The target is an aminoglycoside nucleotidyltransferase from Chloroflexota.

Target sequence: MMYAQDVLIVVNRLTAAGVSVWLDGGWGVDALVGKQTREHIDMDVVVLLTQADLAHSILELADYRITEDDFPTRFVMQDAAGHSIDFHPIFKDEQGDGFQQLQDGSLFCYPASCFAGTGTIEDQTVACIAAEAQLLCHLGYEPAEKDQHDVHLLAAHFQLELPAQYQK

Starting minibinder sequence: MKKKEIKEKALELLEDLSEPDIVKELLKKVNNGEYAPKGKYKDSVDEALFLSSVETLKQSNSEFARKLVAEALIGMLASIKAEEKQ

Predicted complex (target, then binder):
């Protein structure tokens, strides 16, 4: 389980080392709305490809180890307590758009504006992927209960149109 | 840069990056169609990936960094190869 303090410890370690981190996934959604709305088994972070090894090294010093390797799309690090971090490396073009290589060889595009997203965890401001891109990340697969929760929460909180896939 | 130049420079970088056996295995998967990419990368996006790969290796020469960059460049090359078959 990743509790709010576990997330902040990780974010603080990475930012103190100069790593740019943007919360994504379930903790990113709760940070954007400013409160924890459900339990989270892991945390998801977007990092620059150029800083992925620095992030990896910092967390190895905190006794995290790689437990899943889906390069170049993602990698997962866990410690002995079961804290789990899902890393999503991206690269940016000249316009500041970010691109993640997916396992099927396609690219997911984070528009440059989404890197200005911010949220709050326990009164600490954290960088997040903006809500519009979070909604796009929930498309193209069968939604779980948590996905239904997160998408409806984002749409309601930010007054965004629900994706058609979620309008049932 | 143009896609041909990016391809040539990426292959040179791969030869410098990884254990020859790792690179051979990854390239064999590309040639066998085991990486079957669905999308096209624009030349500017291929260039951005290549430049990010170079910068990553300036930041670190660790085994982790080399493998991550090798996998990223192999994915780009597989996309270029799929385009050439159209």
């Amino acid at each position: 389980m990743m509790y709010a303090q576990d997330v902040l410890i990780v974010v603080n370690r990475l930012t103190a080392a100069g790593v740019s981190v943007w919360l994504d996934g379930g903790w990113g959604v709760d940070a954007l709305v400013g409160k924890q709305t459900r339990e989270h088994i892991d945390m998801d972070v977007v990092v620059l490809l150029t800083q992925a090894d620095l992030a990896h090294s910092i967390l190895e010093l905190a006794d995290y180890r790689i437990t899943e390797d889906d390069f170049p799309t993602r990698f997962v690090m866990q410690d002995a307590a079961g804290h789990s971090i899902d890393f999503h490396p991206i690269f940016k073009d000249e316009q500041g758009d970010g691109f993640q290589q997916l396992q099927d060889g396609s690219l997911f595009c984070y528009p440059a504006s989404c890197f200005a997203g911010t949220g709050t965890i326990e009164d600490q401001t954290v960088a997040c992927i903006a809500a519009e891109a979070q909604l796009l990340c929930h498309l193209g697969y069968e939604p779980a209960e948590k996905d239904q929760h997160d998408v409806h929460l984002l749409a309601a909180h930010f007054q965004l149109e629900l994706p058609a896939q979620y309008q049932k | 840069m143009k896609k041909k130049e990016i391809k040539e420079k990426a292959l040179e970088l791969l030869e410098d990056l990884s254990e020859p056996d790792i690179v051979k295995e990854l390239l064999k998967k590309v040639n066998n169609g085991e990486y079957a990419p669905k999308g096209k990368y624009k030349d500017s996006v291929d260039e951005a990936l290549f430049l990010s790969s170079v910068e990553t290796l300036k930041q670190s020469n660790s085994e982790f960094a080399r493998k991550l960059v090798a996998e990223a460049l192999i994915g780009m090359l597989a996309s270029i190869k799929a385009e050439e078959k159209q």

All structures and effects on binding described here are computed, and none has been tested by experiment.

The first variant, D46L+G75L, replaces binder D46, which has no stable target contact, and G75 in helix 4, which only grazes target Q101. Predicted affinity rises, and this becomes the working design. L46 makes no stable contact either, but L75 packs against target P72 and G105, and binder A72 now also meets P72. Leucine probably fills space that glycine left empty, although the two mutations are not tested separately.

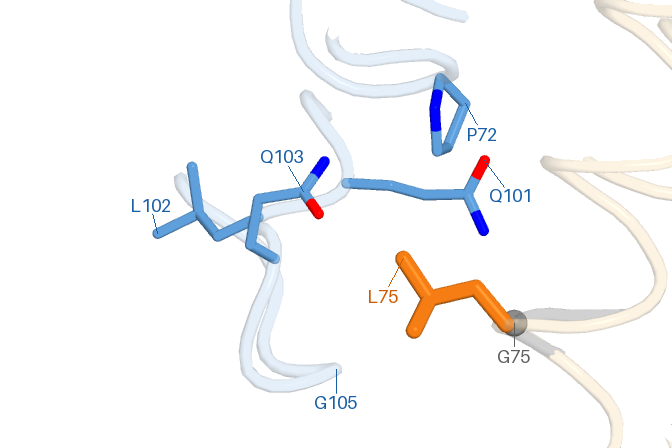
G75L near target P72, Q101 and G105, with the old side chain gray, the new one orange and target residues blue. Only one of the repeated predictions is pictured each time, with dashes for its possible hydrogen bonds; some don't hold up in repeat predictions, and the text doesn't count them.

F64Y+A65P+L75I+S79H alters helix 4. Binder F64 nestles among target A52, D53, H56, I66, F71 and F75, and A65 touches target D53. Binder L75 rests on target P72 and G105, while S79 hydrogen-bonds to the G105 backbone. Predicted binding is far weaker, and the variant is discarded. Y64 retains only target H56 and I66, and the other mutated positions keep their partners. The added hydroxyl may fit poorly in a largely nonpolar pocket, and proline may distort the helix.

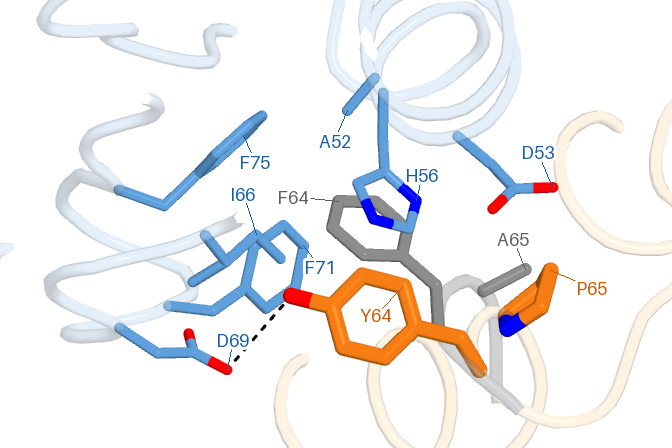
F64Y and A65P near target D53, H56, I66, F71 and F75.

P37F+Q59N changes two peripheral binder residues: loop residue P37 brushes target D104 and G105, and Q59 in helix 3 brushes target T50. The pair is predicted to be neutral and is not kept. F37 engages no more than proline did, and N59 hydrogen-bonds to the T50 backbone, a bond that may merely replace one to water.

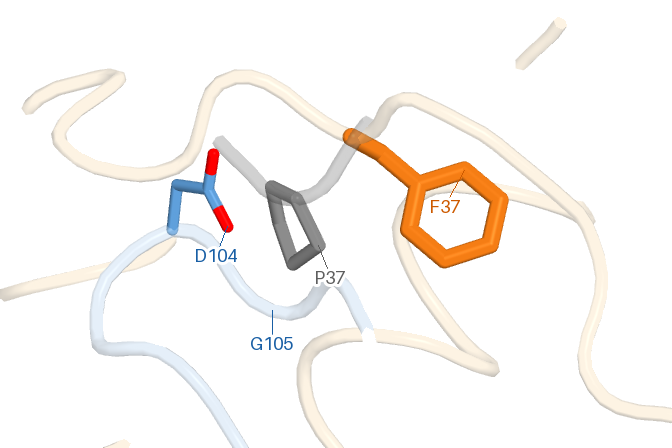
P37F beside target D104 and G105.

In V45M+T56L+Q59H+K67Y, binder V45 starts against target F91 and F99, T56 bonds to the backbone of target L49, and Q59 grazes target T50. Binder K67 forms a salt bridge with target D69 and leans on target F71. Predicted affinity is essentially unchanged, so the working design stands. M45 touches target F99 and L107, L56 meets T50, H59 has no stable partner, and Y67 keeps only F71. The lost hydrogen bond and salt bridge seem dispensable, unless the new packing offsets them.

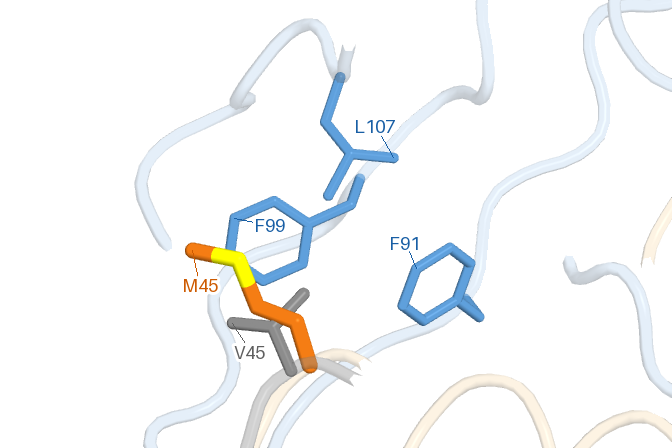
V45M with target F91, F99 and L107.

A48Q+L49F+K67T replaces binder A48, which sits on target F91 and D93, binder L49, which sits on target F91 and Q101, and K67, the partner of target D69. This variant is expected to be a weaker binder and is dropped. Q48 leaves F91 to lie against target D93 and E94, F49 keeps the leucine's partners, and T67 loses the salt bridge. Since that bridge was lost earlier without a net cost, larger side chains fitting poorly around F91 are a plausible cause.

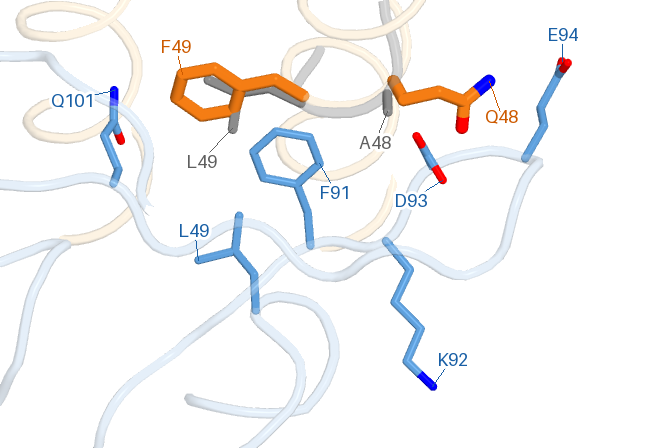
A48Q and L49F near target F91, D93, E94 and Q101.

Next comes Y41T+S52D+E63P+E71Q. Binder Y41 lies along target G105, S106 and L107 and bonds to the G105 backbone, while S52 skims target L49, T50 and F91. Binder E63 has no stable contact, and E71 rests on target F71. The combination is predicted to be beneficial, and all four mutations are carried forward. T41 only grazes L107, D52 packs against T50 and F91, P63 stays uninvolved, and Q71 keeps F71. Binder A36 gains a backbone-to-backbone hydrogen bond with target D104, and binder P37 settles against that residue. Closer loop contact may help, but the same bond appeared in two unfavorable variants, so the source of the gain is uncertain.

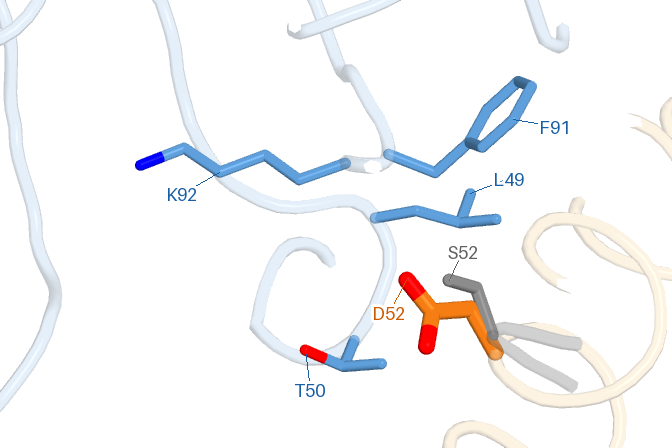
S52D beside target L49, T50 and F91.

S62Q+L68S+A72L affects binder S62, which hydrogen-bonds to target D53, and L68, which lies among target L49, F71 and P72. Binder A72 touches P72 and bonds through its backbone to target Q101. Predicted affinity falls sharply, and the working design is retained. Q62 loses the hydrogen bond, S68 reaches only F71, and L72 meets target L49 in place of the alanine's partners. Neighboring contacts also loosen. Serine probably leaves a gap in the nonpolar center, while leucine may be too large for position 72.

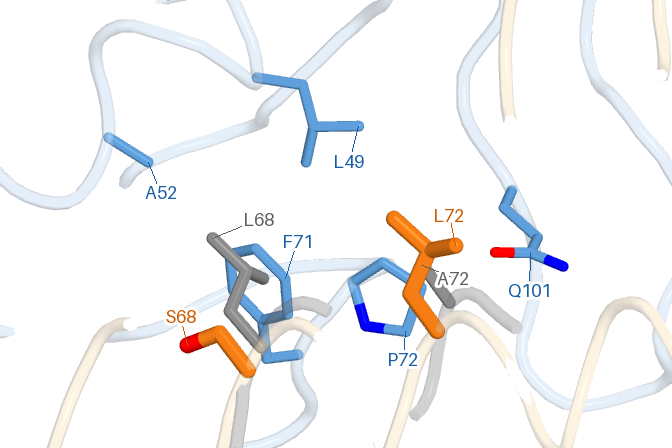
A72L and L68S near target L49, F71, P72 and Q101.

P20L+K38F+L68Q+Q71R again changes binder L68 at target L49, F71 and P72. Of the other binder residues, P20 has no stable contact, K38 makes a backbone hydrogen bond to target S106, and Q71 rests on F71. The set is expected to reduce affinity and is not adopted. L20 remains uninvolved, F38 loses the bond, and Q68 keeps only F71, although R71 gains a salt bridge to target D69. As with serine, a polar residue at 68 appears to sacrifice useful hydrophobic packing.

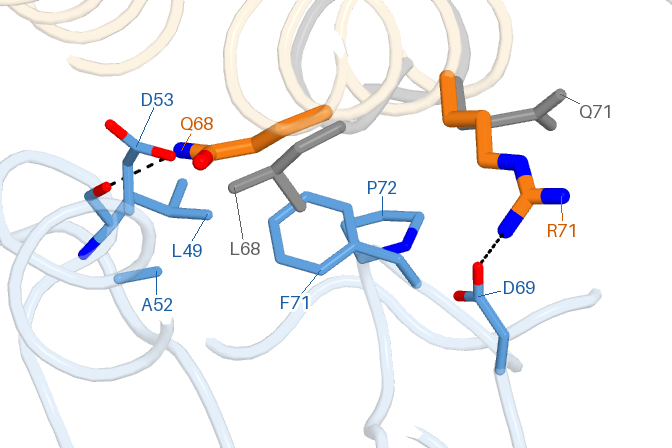
L68Q and Q71R with target L49, D69, F71 and P72.

T56L+L68M replaces binder T56, now only lightly touching target L49 and T50, and L68, seated on target L49, F71 and P72. Predicted binding is about the same, and neither mutation is kept. L56 packs against target L49 and T50, while M68 preserves the leucine's contacts and reaches target F75. Position 68 thus seems to accept another hydrophobic side chain of similar size, though the extra contacts bring no evident gain.

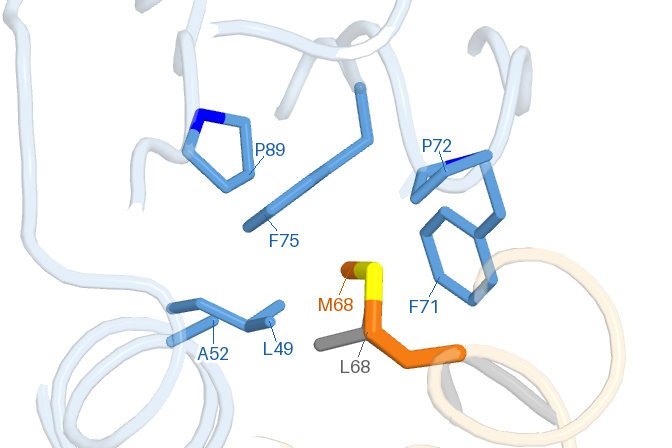
L68M among target L49, F71, P72 and F75.

In P37L+V45I+Q71G+L75G, binder P37 initially contacts target D104 and G105, V45 contacts target F91 and F99, and Q71 contacts target F71. Binder L75 spans target P72, Q101, Q103 and G105. The variant is predicted to be deleterious and is set aside. L37 keeps only G105, I45 matches valine's contacts, and both glycines scarcely reach the target. Removing these side chains likely costs packing and helix stability, consistent with the earlier gain when L75 was introduced.

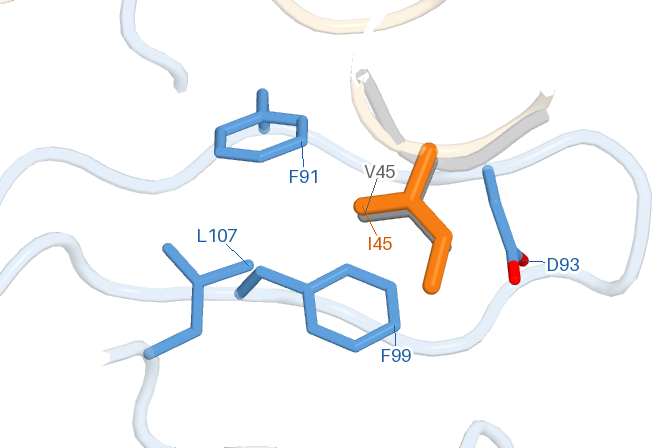
V45I near target F91, D93, F99 and L107.

E12A+D52A shortens binder E12, which has no stable target contact, and D52, which lies against target T50 and F91. Predicted affinity holds level, leaving the working design in place. A12 stays out of the interface, A52 only skims the target, and binder P37 picks up target S106. The aspartate therefore seems unlikely to account for the gain that accompanied its introduction.

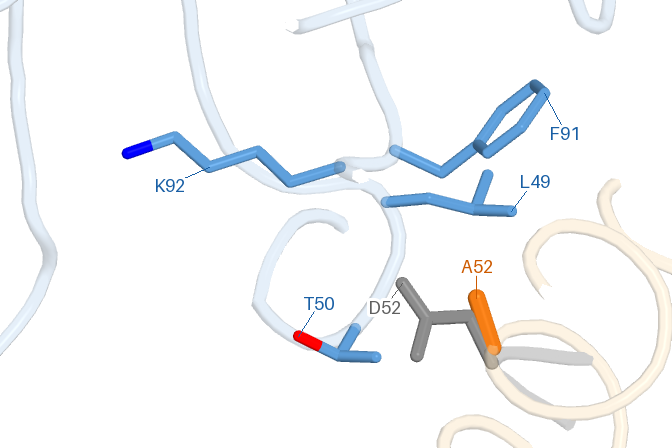
D52A beside target L49, T50 and F91.

K38R+A48T+K67F changes binder K38, whose backbone bonds to target S106, A48, which sits on target F91 and D93, and K67, which engages target D69 and F71. The result is expected to be a much weaker binder and is rejected. No reliable binding pose emerges, so contacts cannot explain the loss. It is suggestive that this and the earlier variant enlarging A48 both fare poorly, but both also change K67.

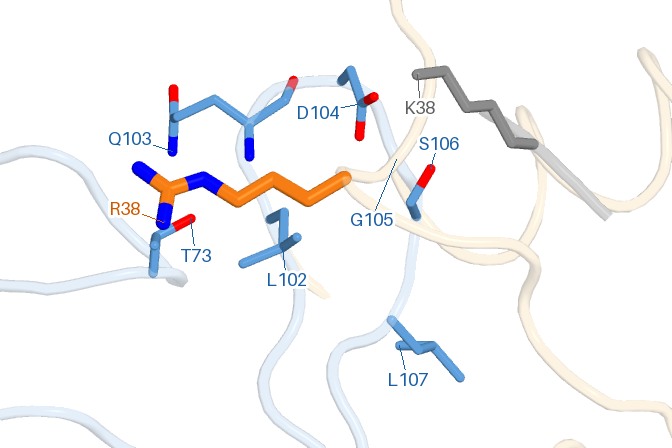
K38R, with the variant laid onto the working design's pose, near target D104, G105 and S106.

V45F+F64N+Q71E+L75F alters binder V45 on target F91 and F99, and F64 in the pocket that includes target H56, I66 and F75. It also replaces binder Q71 on target F71, and L75 between target P72 and G105. Predicted affinity falls steeply, and the mutations are discarded. The complex cannot be modeled with confidence, leaving no contacts to interpret. Putting a small polar asparagine in place of the pocket-filling ring is a likely contributor, though the new phenylalanines could also crowd the interface.

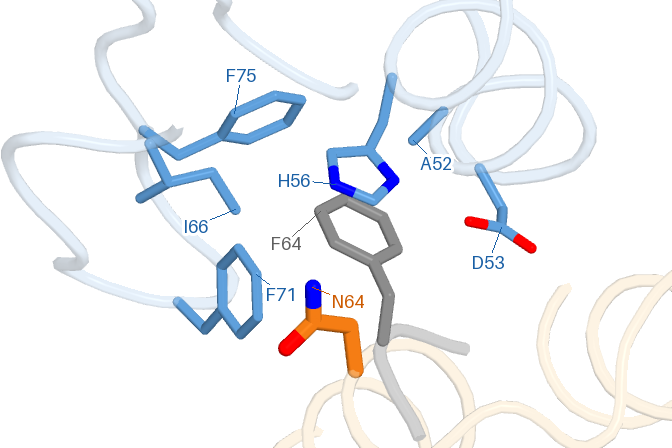
F64N, with the variant laid onto the working design's pose, near target H56, I66, F71 and F75.

D52A+Q71K revisits binder D52, against target T50 and F91, along with Q71, against target F71. The pair is predicted to be neutral and is not carried forward. A52 again makes only glancing contact, K71 still lies on F71, and binder L75 loses target Q101. Glutamate, glutamine, arginine and lysine at 71 all pack on this ring, suggesting that the contact relies on their aliphatic stems more than their charge.

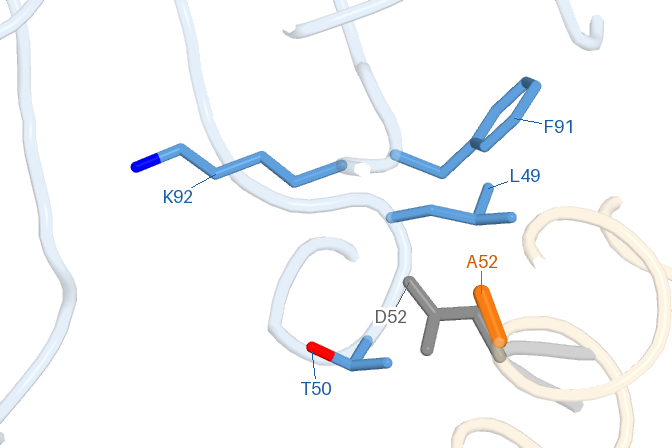
D52A with target L49, T50, F91 and K92.

V45I+K67Y+Q71W+L75Q replaces binder V45 at target F91 and F99, K67 at target D69 and F71, Q71 at target F71, and L75 at target P72, Q101, Q103 and G105. These mutations are expected to reduce affinity greatly, and the working design stays. I45 adds target L107, Y67 hydrogen-bonds to D69, and W71 and Q75 bond to the backbones of target F71 and L102, respectively. However, the binder shifts, and its Y35 and A36 lose hold of target D104. The new bonds apparently cannot make up for the altered fit, which may stem from bulk at 71 or polarity at 75.

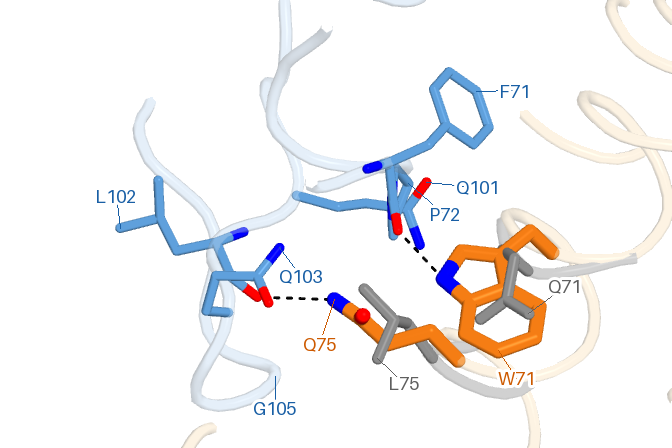
L75Q and Q71W near target F71, P72, L102 and G105.

L26A+A70F+A78G changes binder L26 in helix 2 and A70 and A78 in helix 4, none of which has a stable target contact. Predicted binding is stronger, and the variant becomes the working design. The new residues make no stable target contacts either. Binder P37 trades target D104 for S106, and binder L75 loses target Q101. These small shifts do not explain the gain, which might reflect repacking within the binder.

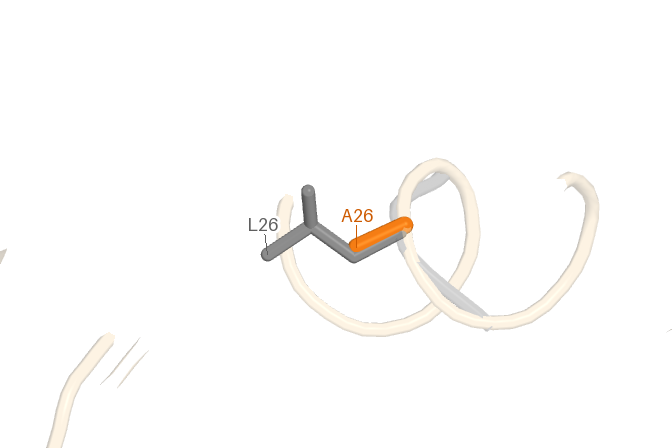
L26A, with no target residue close enough to be drawn.

V45L+D52F+F64H replaces binder V45 on target F91 and F99, D52 on target T50 and F91, and F64 in its pocket by target H56, I66 and F75. The combination is predicted to be strongly deleterious and is not kept. The binder adopts a different pose, in which L45 keeps only F99, F52 spreads across target L49, P72, F91 and F99 through Q101, and H64 leaves the pocket for target D70. Histidine may be too polar to anchor the original pose, and the large ring at 52 may encourage the new one.

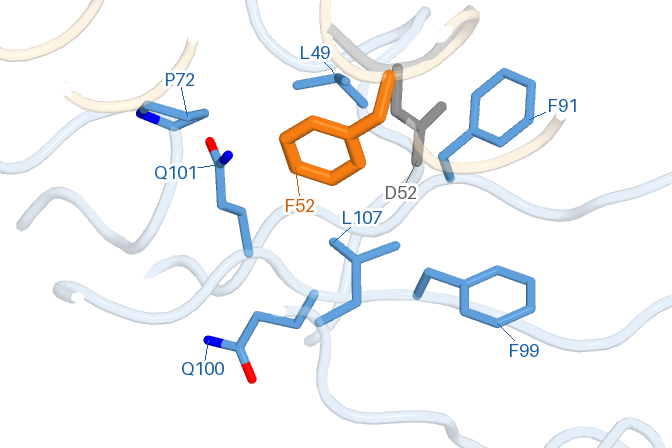
D52F, with the old binder laid onto the new pose, near target L49, P72, F91, F99 and Q101.

The best design overall carries L26A+Y41T+D46L+S52D+E63P+A70F+E71Q+G75L+A78G. Its predicted binding is far stronger than that of the starting design, and its interface is modeled with confidence.

Final sequence: MKKKEIKEKALELLEDLSEPDIVKEALKKVNNGEYAPKGKTKDSVLEALFLDSVETLKQSNSPFARKLVFQALILMLGSIKAEEKQ

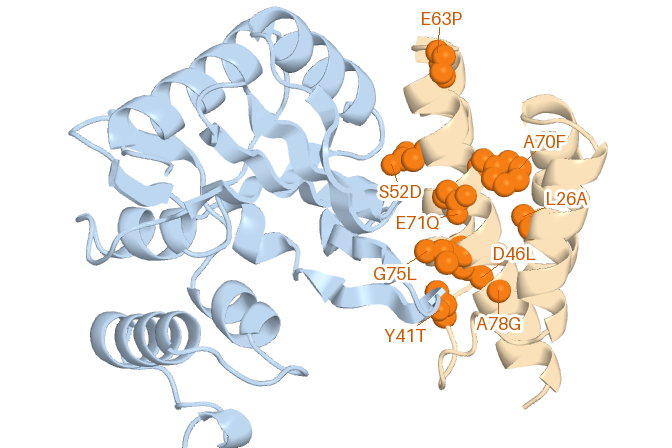
The final complex, with the target pale blue, the binder pale orange and side chains that differ from the start as orange spheres.

The predictions favor a binder whose helix 4 presents a hydrophobic face to the target. This means phenylalanine at 64 for the pocket around target H56, I66, F71 and F75, leucine or methionine at 68 for target L49, F71 and P72, a small alanine at 72, and leucine at 75 for target P72 and G105. On helix 3, they favor keeping binder V45, A48 and L49 around target F91. Binder S60 and S62 supply hydrogen bonds to target D53, and the backbone of binder A36 pairs with that of target D104.

Binder position 52 accepts aspartate or alanine, 71 accepts glutamine or lysine, and the salt bridge to target D69 appears optional. Mutations away from the interface can also raise predicted affinity. The predictions disfavor more polar residues at 64 and 68, glycine or glutamine at 75, and added bulk at 48 or 72, and they do not reward extra contacts that come with a displaced pose. Because the mutations were made in groups, each of these positional preferences remains an inference.